# Reshaping an antibody interface against a dioxygenase

The starting design was an antibody Fv, a VH and a VL domain, set against a dioxygenase from Actinomycetes (possibly just one domain of it). All structures and binding effects described here were predicted by computer, and none was measured.

Target: MERSGIVLRLWAAGEMPYRDGLYRPDDTALDLDVEGPGTYHPDAGQPIPFRLGEPLPVALAVEEDGTVEVDRFFESPLPDGSGSLCGGGGGMGNIGHLARLDADGSLRWAAFMFHSNPFLGVRYEGTTAVFSNDWWNELRLDLTDPAFA

Starting design: VH: DVQLQESGPSLVKPSQTLSLTCSVTGDVSKVNVASWIRKFPGNRLEYMGYVSVDGKAYYNPSLKSRISITRDTSKNQYYLDLNSVTTEDTATYYCANFPLVYWGQGTLVTVSA VL: DIVLTQSPATLSVTPGNSVSLSCRASQSIDFNLHWYQQKSHESPRLLIKYASYLLSGIPSRFSGSGSGTDFTLSINSVETEDFGMYFCQQSYSRLWTFGGGTKLEIK

Co-folded model of the target and the binder:
Amino acid sequence: MERSGIVLRLWAAGEMPYRDGLYRPDDTALDLDVEGPGTYHPDAGQPIPFRLGEPLPVALAVEEDGTVEVDRFFESPLPDGSGSLCGGGGGMGNIGHLARLDADGSLRWAAFMFHSNPFLGVRYEGTTAVFSNDWWNELRLDLTDPAFA
Amino acid sequence: DVQLQESGPSLVKPSQTLSLTCSVTGDVSKVNVASWIRKFPGNRLEYMGYVSVDGKAYYNPSLKSRISITRDTSKNQYYLDLNSVTTEDTATYYCANFPLVYWGQGTLVTVSA
Amino acid sequence: DIVLTQSPATLSVTPGNSVSLSCRASQSIDFNLHWYQQKSHESPRLLIKYASYLLSGIPSRFSGSGSGTDFTLSINSVETEDFGMYFCQQSYSRLWTFGGGTKLEIK
């Protein structure tokens, strides 16, 4: 694999590293952990909390864990017109992914989550994006957080 | 709430293409990704595939050479085309959301000369 | 493909008695196992998601258990409206598959 552009090459192929993380086109990444009681909550409307962690070397993640094909299920324009949010699954029923695209469709960041289930939509509450998974449980992102800008 | 309804021919001749439509009404946001499933005589269920919001589809490998699943977002409709049918494709066909919570009523398609 | 084997194929029961239906997966699928009921001339109805989570509106006499490869649907004190077909379905792999079904019928 070429030494630069790993995240962008994978994204163009419809793939992501097979490791929980927040990935950027410059090949920087952070660990990501979906918190809570295991798979997901039995009732609709429940939170899917998460935590960002330490820097994650992208090349090492790909070497150790490989890659996975992802399935995009939705894309929604950001309210400020700067681009869009999209997301979906990851080839397995427990996998979800999210991404932010610039107005020209280029990737700004992508998040992979092994235990979120597929995301099927997003709504906006002010500067908070609220993503719903396939069982209508919700992950909330603060769009003013520099990690998701 | 959301309603899904299958429509199309109930009789198709062998070697022809079976074409079905799934129409979604009500809370259409519950069906951003649509699936097709069929139930054979003898109660065997087979997942056929889905189509995503961007129009990309996943197909059951056993059907991959013959199947097309597409959508028309402006009409809230999803389509199944199954080419080169045989009598073994006789089944009740369902559309459903992903992950199969909301189902249509089903439509029986018989493949017979 | 992940094969789901349901047993028994047919289960005859007198209303008021309790039953258990089995679904066994050909490989570990964690908790990615769902149970459906299908009565004659109706579409399938999801009863239980992720092995043990009962959907809203489903009677509490239904319960599910198991993980990995062995899963059970239990019906405590079967009622006449419970007769019909029961299917398990896995969502662990991209290709979702169903079990062959168990027919629950009146004895």

Numbering runs sequentially along each chain rather than following an antibody scheme. Antibody residues are marked VH or VL, and unmarked residues belong to the target.

VH gathered around Phe73, which lies on a strand and met VH Val33, Tyr50, Val53 and Phe98. VL Arg94 paired with the nearby acids Glu69 and Asp71. The rest of VL's third binding loop, CDR-L3, followed the loop from Gly91 to Gly93, while CDR-L2 reached Pro42, Asn117 and Trp135. Each variant was built on the working design, the best so far, and compared with it.

## The acidic patch and Phe73

The first variant changed VL Tyr53 to Asp and VL Arg94 to Glu. The tyrosine had rested on Pro42, and the arginine had formed salt bridges with Glu69 and Asp71 and a backbone hydrogen bond with Gly91. The variant was predicted to bind worse and was dropped. It had no reliable binding geometry. A negative charge facing two acids was a plausible cause, though Asp53 may have contributed.

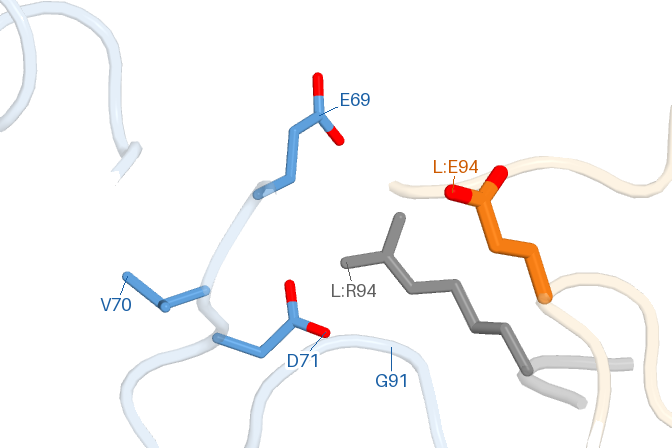
VL Arg94 to Glu beside Glu69, Asp71 and Gly91, with the old side chain gray, the new one orange and target residues blue. Only one of the repeated predictions is pictured each time, with dashes for its possible hydrogen bonds; the text follows the consensus of the predictions, so the two can differ.

Next came VH Val33 to Asp with VH Tyr102 to Asn. The valine had lain against Phe73, while the tyrosine had no lasting contact. The modelled interface was likely poorer than the working design's, and its placement was uncertain. Burying a carboxylate against a phenyl ring is costly, which could explain the loss.

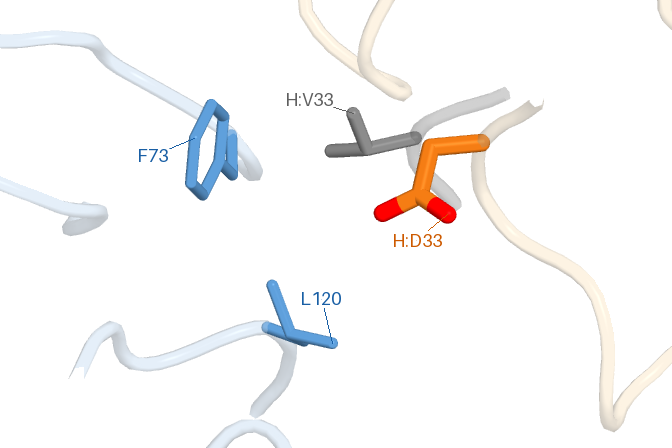
VH Val33 to Asp near Phe73 and Leu120, with the variant laid onto the earlier design's pose.

VH Val33 to Trp altered the same Phe73 contact, together with VL Phe31 to Leu at a position without a steady partner. In the predictions, the pair appeared to compromise binding. No convincing complex emerged. Tryptophan is hydrophobic like valine, but may have been too large for the space.

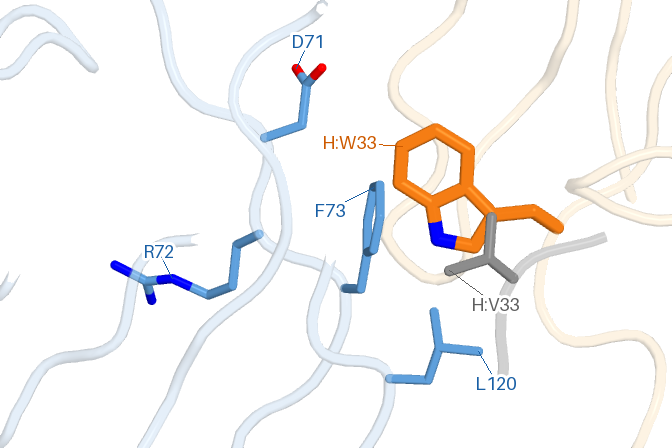
VH Val33 to Trp near Asp71, Arg72, Phe73 and Leu120.

Another variant combined VH Ser52 to Arg with VL Tyr92 to Leu. The serine had hydrogen-bonded to the backbone of Arg72, and the tyrosine had leaned on Met92. I'd call this a predicted loss for binding. The Fv found no dependable position, perhaps because a long, charged side chain crowded a site next to Arg72, although the leucine's share was unknown.

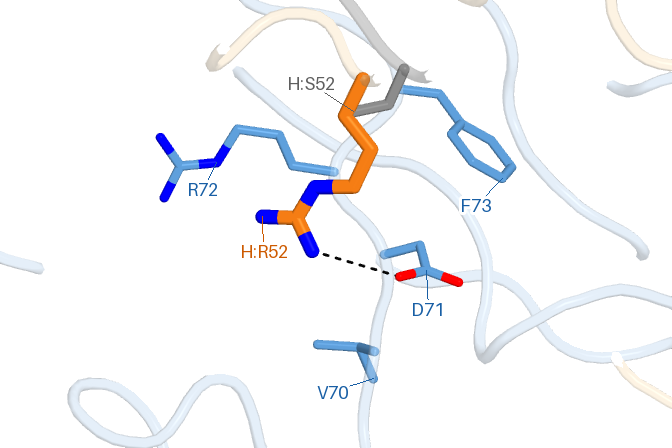
VH Ser52 to Arg near Asp71, Arg72 and Phe73.

VH Val33 to Ser was then paired with VH Pro99 to Phe. The valine had touched Phe73, and the proline, in CDR-H3, had no consistent contact. This variant probably bound worse, according to the model, and could not be placed with confidence. Serine offers less nonpolar surface, and removing a proline can reshape a loop. All three replacements of VH Val33 had fared poorly, but each had a companion substitution, so the case for valine was only suggestive.

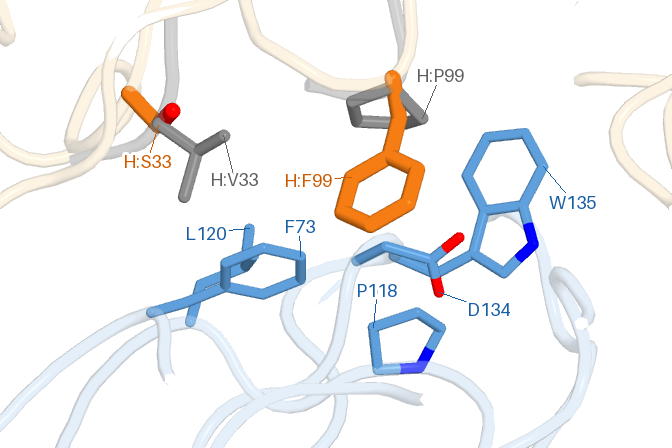
VH Pro99 to Phe and VH Val33 to Ser near Phe73, Pro118, Leu120 and Trp135.

## The Asn94 loop and the central aromatic contacts

VL Asn32 to Thr changed a CDR-L1 residue that only grazed Asn94. The computed interface was about as good as that of the working design, which stayed in place. Threonine made no steady contact, while VL Tyr53 picked up Tyr40. Exchanging one small polar residue for another apparently mattered little here.

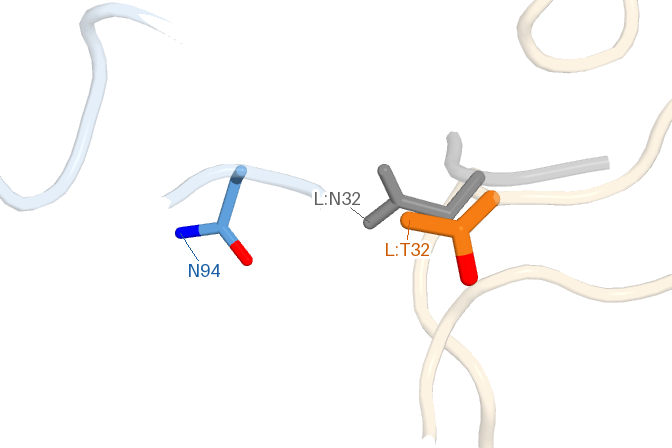
VL Asn32 to Thr beside Asn94.

The next variant took VH Tyr50 to Lys and VL Tyr53 to Trp. The first tyrosine had hydrogen-bonded to Asp71 and lain against both it and Phe73, and the second had touched Pro42. The pair appeared to weaken predicted binding and left the geometry unresolved. Lysine could in principle pair with Asp71, but lacks a ring to set against Phe73. The larger tryptophan may also have fitted badly.

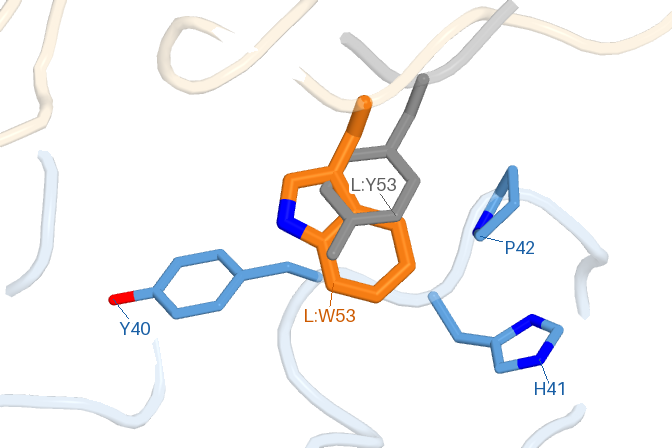
VL Tyr53 to Trp near Tyr40, His41 and Pro42.

VH Phe98 to Met came with VL Arg94 to Tyr. The phenylalanine had contacted Phe73, Pro118 and Leu120, and the arginine had bridged to the two acids. I'd count this as a setback for modelled binding. With no trustworthy complex to inspect, either the missing ring on the hydrophobic patch or the missing positive charge could have been responsible. The starting design remained the working design.

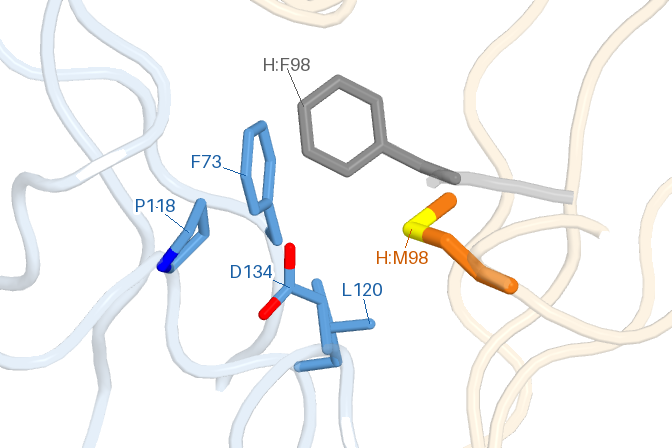
VH Phe98 to Met near Phe73, Pro118, Leu120 and Asp134.

VH Tyr58 to Arg and VL Asn32 to Tyr were tried together. The old tyrosine had no stable contact, and the asparagine only brushed Asn94. The variant was predicted to bind far better and became the working design.

VH Arg58 formed salt bridges with Glu69 and Asp71, while VL Arg94 gave up its bridge to Glu69. VL Tyr32 spread across Gly93, Asn94 and Asn117 and hydrogen-bonded to Asn117, covering surface that asparagine and threonine had not. VH Asp54 also came against Arg72. Two nearly idle positions had acquired suitable partners, which likely explained the gain, but the credit could not be divided between them.

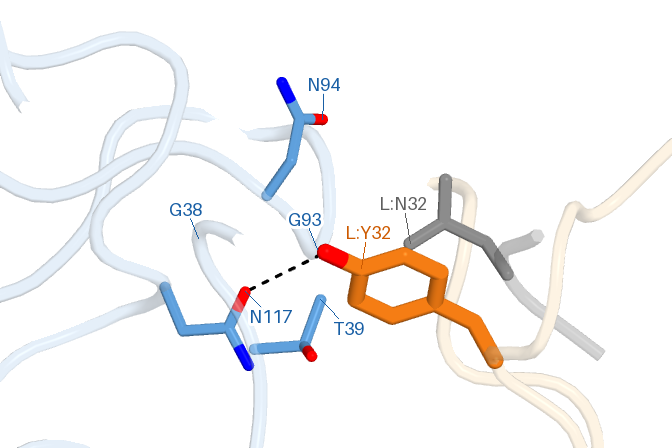
VL Asn32 to Tyr near Gly93, Asn94 and Asn117.

VH Val53 to Asp was then combined with VL Tyr32 to Ile. The valine had sat against Arg72, Phe73 and Phe74, with a backbone hydrogen bond to Arg72, and the tyrosine had covered Gly93, Asn94 and Asn117. The modelled interface was far worse than the working design's, and no reliable placement was found. Aspartate presumably suited the two phenyl rings poorly, while isoleucine could supply neither a flat face nor a hydroxyl for Asn117.

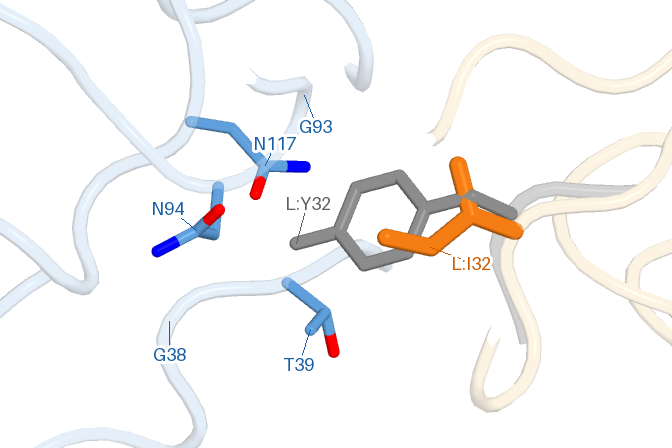
VL Tyr32 to Ile near Gly93, Asn94 and Asn117, with the variant laid onto the earlier design's pose.

## The hydrophobic patch and the VL tyrosines

VH Ser52 to Thr was tested alone. By this stage the serine made only glancing contact with Asp71, Arg72 and Phe73. The substitution appeared to boost predicted binding and was carried forward. Threonine settled against Phe73, although VL Phe31 lost a contact with Tyr40. The added methyl group probably filled a small gap, one that the earlier arginine may have overfilled.

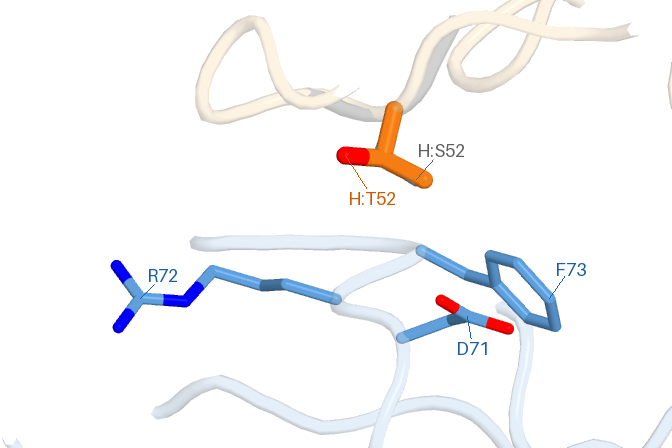
VH Ser52 to Thr beside Asp71, Arg72 and Phe73.

VL Tyr50 to Gln replaced a residue that hydrogen-bonded to Asn117 and Asp134 and lay against Asp134 and Trp135. I'd call it a loss for predicted binding, and the tyrosine stayed. Glutamine kept only the Trp135 contact, and VL Phe31 regaining Tyr40 did not make up the difference. Although glutamine can form hydrogen bonds, it seemingly lacked the reach and rigidity to make these two.

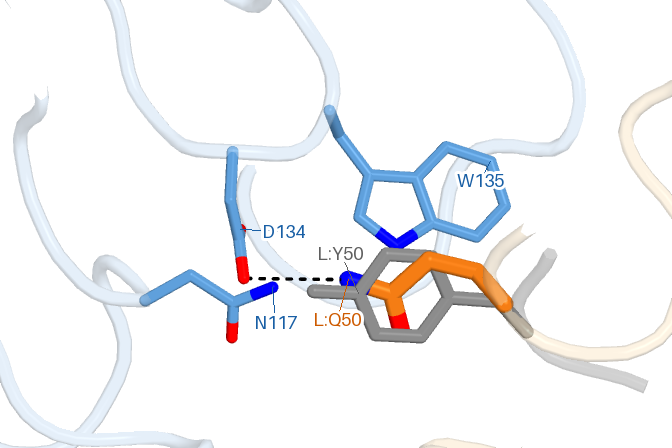
VL Tyr50 to Gln near Asn117, Asp134 and Trp135.

The following variant joined VH Phe98 to Trp with VL Phe31 to Leu. In the working design, VH Phe98 now touched only Phe73, and VL Phe31 touched His41. The variant was expected to bind better, and both substitutions were adopted. Tryptophan spanned Phe73, Pro118 and Leu120, recovering the partners seen at the start, while leucine had no steady contact. Fuller coverage of the hydrophobic patch was the likelier cause, though neither substitution was tested alone.

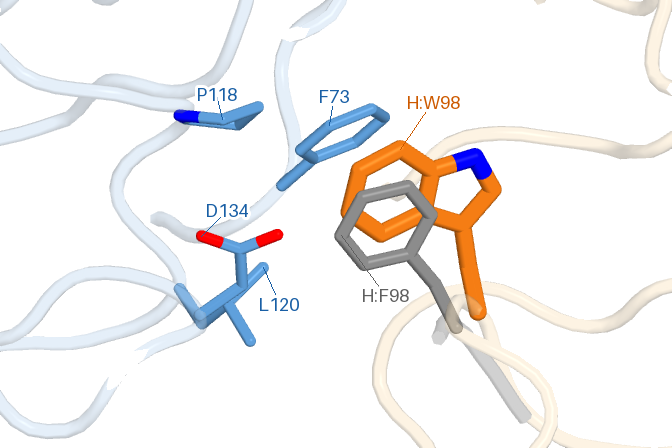
VH Phe98 to Trp near Phe73, Pro118, Leu120 and Asp134.

VL Tyr92 to His changed a residue that rested on Met92 and shared a backbone hydrogen bond with Gly93. The computed interface was roughly equal to the working design's, so the tyrosine was retained. Histidine lost the Met92 contact but preserved the hydrogen bond, suggesting that the backbone did the more useful work here.

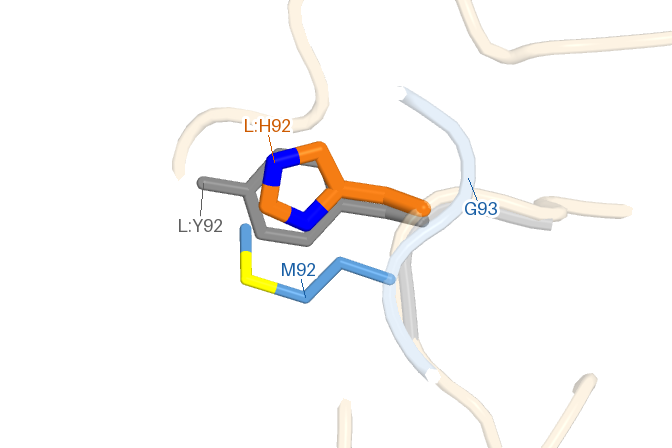
VL Tyr92 to His beside Met92 and Gly93.

VL Tyr53 to Val replaced a ring that now lay against Ala44 and Trp136. In the predictions, this single substitution appeared to compromise binding severely, and it was discarded. Valine touched only Pro42, and VH Arg58 lost its close packing with Glu69. A short side chain probably could not span Ala44 and Trp136. Size alone might not suffice either, since the earlier tryptophan had also been part of a poorer variant.

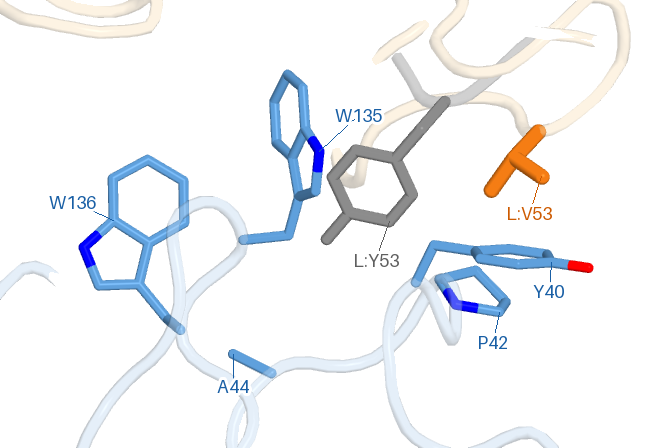
VL Tyr53 to Val near Pro42, Ala44 and Trp136.

## The arginines at Glu69 and Asp71

VH Asn32 to Ser was paired with VH Arg58 to Pro. The asparagine had skimmed Phe73, Phe74 and Leu120. The arginine had bridged to both acids and hydrogen-bonded to the backbone of Val70. I'd judge this a large loss for predicted binding, and it was not kept.

Serine gained a hydrogen bond to the Leu120 backbone, but proline scarcely reached Asp71. VL Arg94 also lost a hydrogen bond to the Glu69 backbone, and VL Tyr53 slipped from Trp136 toward Pro42. Dismantling the charged network probably outweighed the new bond.

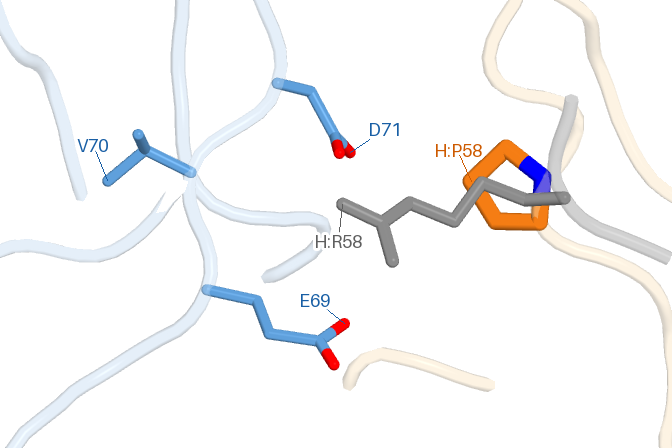
VH Arg58 to Pro near Glu69, Val70 and Asp71.

VH Arg58 to Lys was combined with VL Arg94 to Leu. Both arginines had formed salt bridges with Glu69 and Asp71, and VL Arg94 had also held Gly91. The variant was predicted to bind far worse and was set aside.

The Fv shifted on the target. Lysine barely reached Asp71, leucine only brushed Asp71 and Gly91, and VH Tyr50 and Thr52 lost Asp71 too. New contacts with Phe73 and Trp136 did not compensate. Lysine kept the charge but lacks arginine's broad, multi-pronged guanidinium group. That difference may have mattered, although losing VL Arg94 could itself have caused the shift.

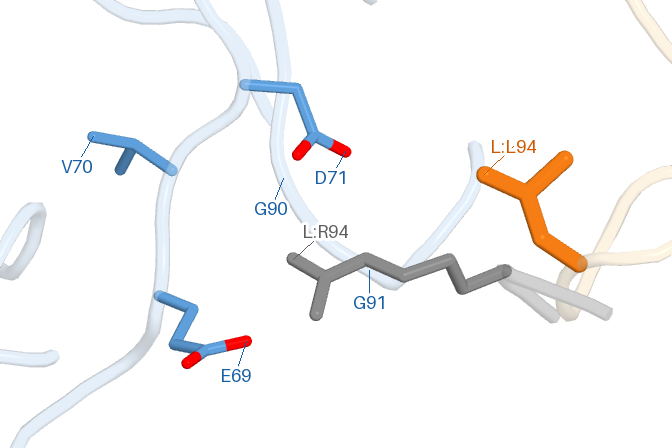
VL Arg94 to Leu near Glu69, Asp71 and Gly91.

## What the target wants from a binder

The best design carried VH Ser52 to Thr, Tyr58 to Arg and Phe98 to Trp, with VL Phe31 to Leu and Asn32 to Tyr. Its interface was confidently modelled, and it was predicted to bind far better than the starting design.

Final design: VH: DVQLQESGPSLVKPSQTLSLTCSVTGDVSKVNVASWIRKFPGNRLEYMGYVTVDGKARYNPSLKSRISITRDTSKNQYYLDLNSVTTEDTATYYCANWPLVYWGQGTLVTVSA VL: DIVLTQSPATLSVTPGNSVSLSCRASQSIDLYLHWYQQKSHESPRLLIKYASYLLSGIPSRFSGSGSGTDFTLSINSVETEDFGMYFCQQSYSRLWTFGGGTKLEIK

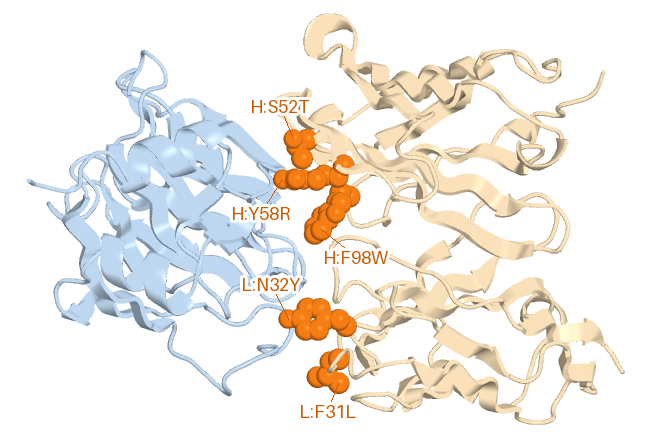
The whole final complex, with the target pale blue, the binder pale orange and the side chains that differ from the start as orange spheres.

At Glu69 and Asp71, the predictions favored two arginines, VH Arg58 and VL Arg94, supported by a hydrogen bond from VH Tyr50. Every variant that removed one of these fared worse, though always with a second substitution present.

Around Phe73, they favored closely fitted nonpolar surface: compact VH Val33, Thr52 and Val53, and a broad VH Trp98 extending to Pro118 and Leu120. On the VL side, they favored tyrosines, with VL Tyr32 at Gly93, Asn94 and Asn117, VL Tyr50 at Asn117, Asp134 and Trp135, and VL Tyr53 at Ala44 and Trp136. VL position 92 tolerated histidine, with its backbone bond intact.

The predictions argued against acids facing the acidic patch or Phe73, against bulky side chains at VH positions 33 and 52, and, most directly, against shrinking VL Tyr50 or Tyr53.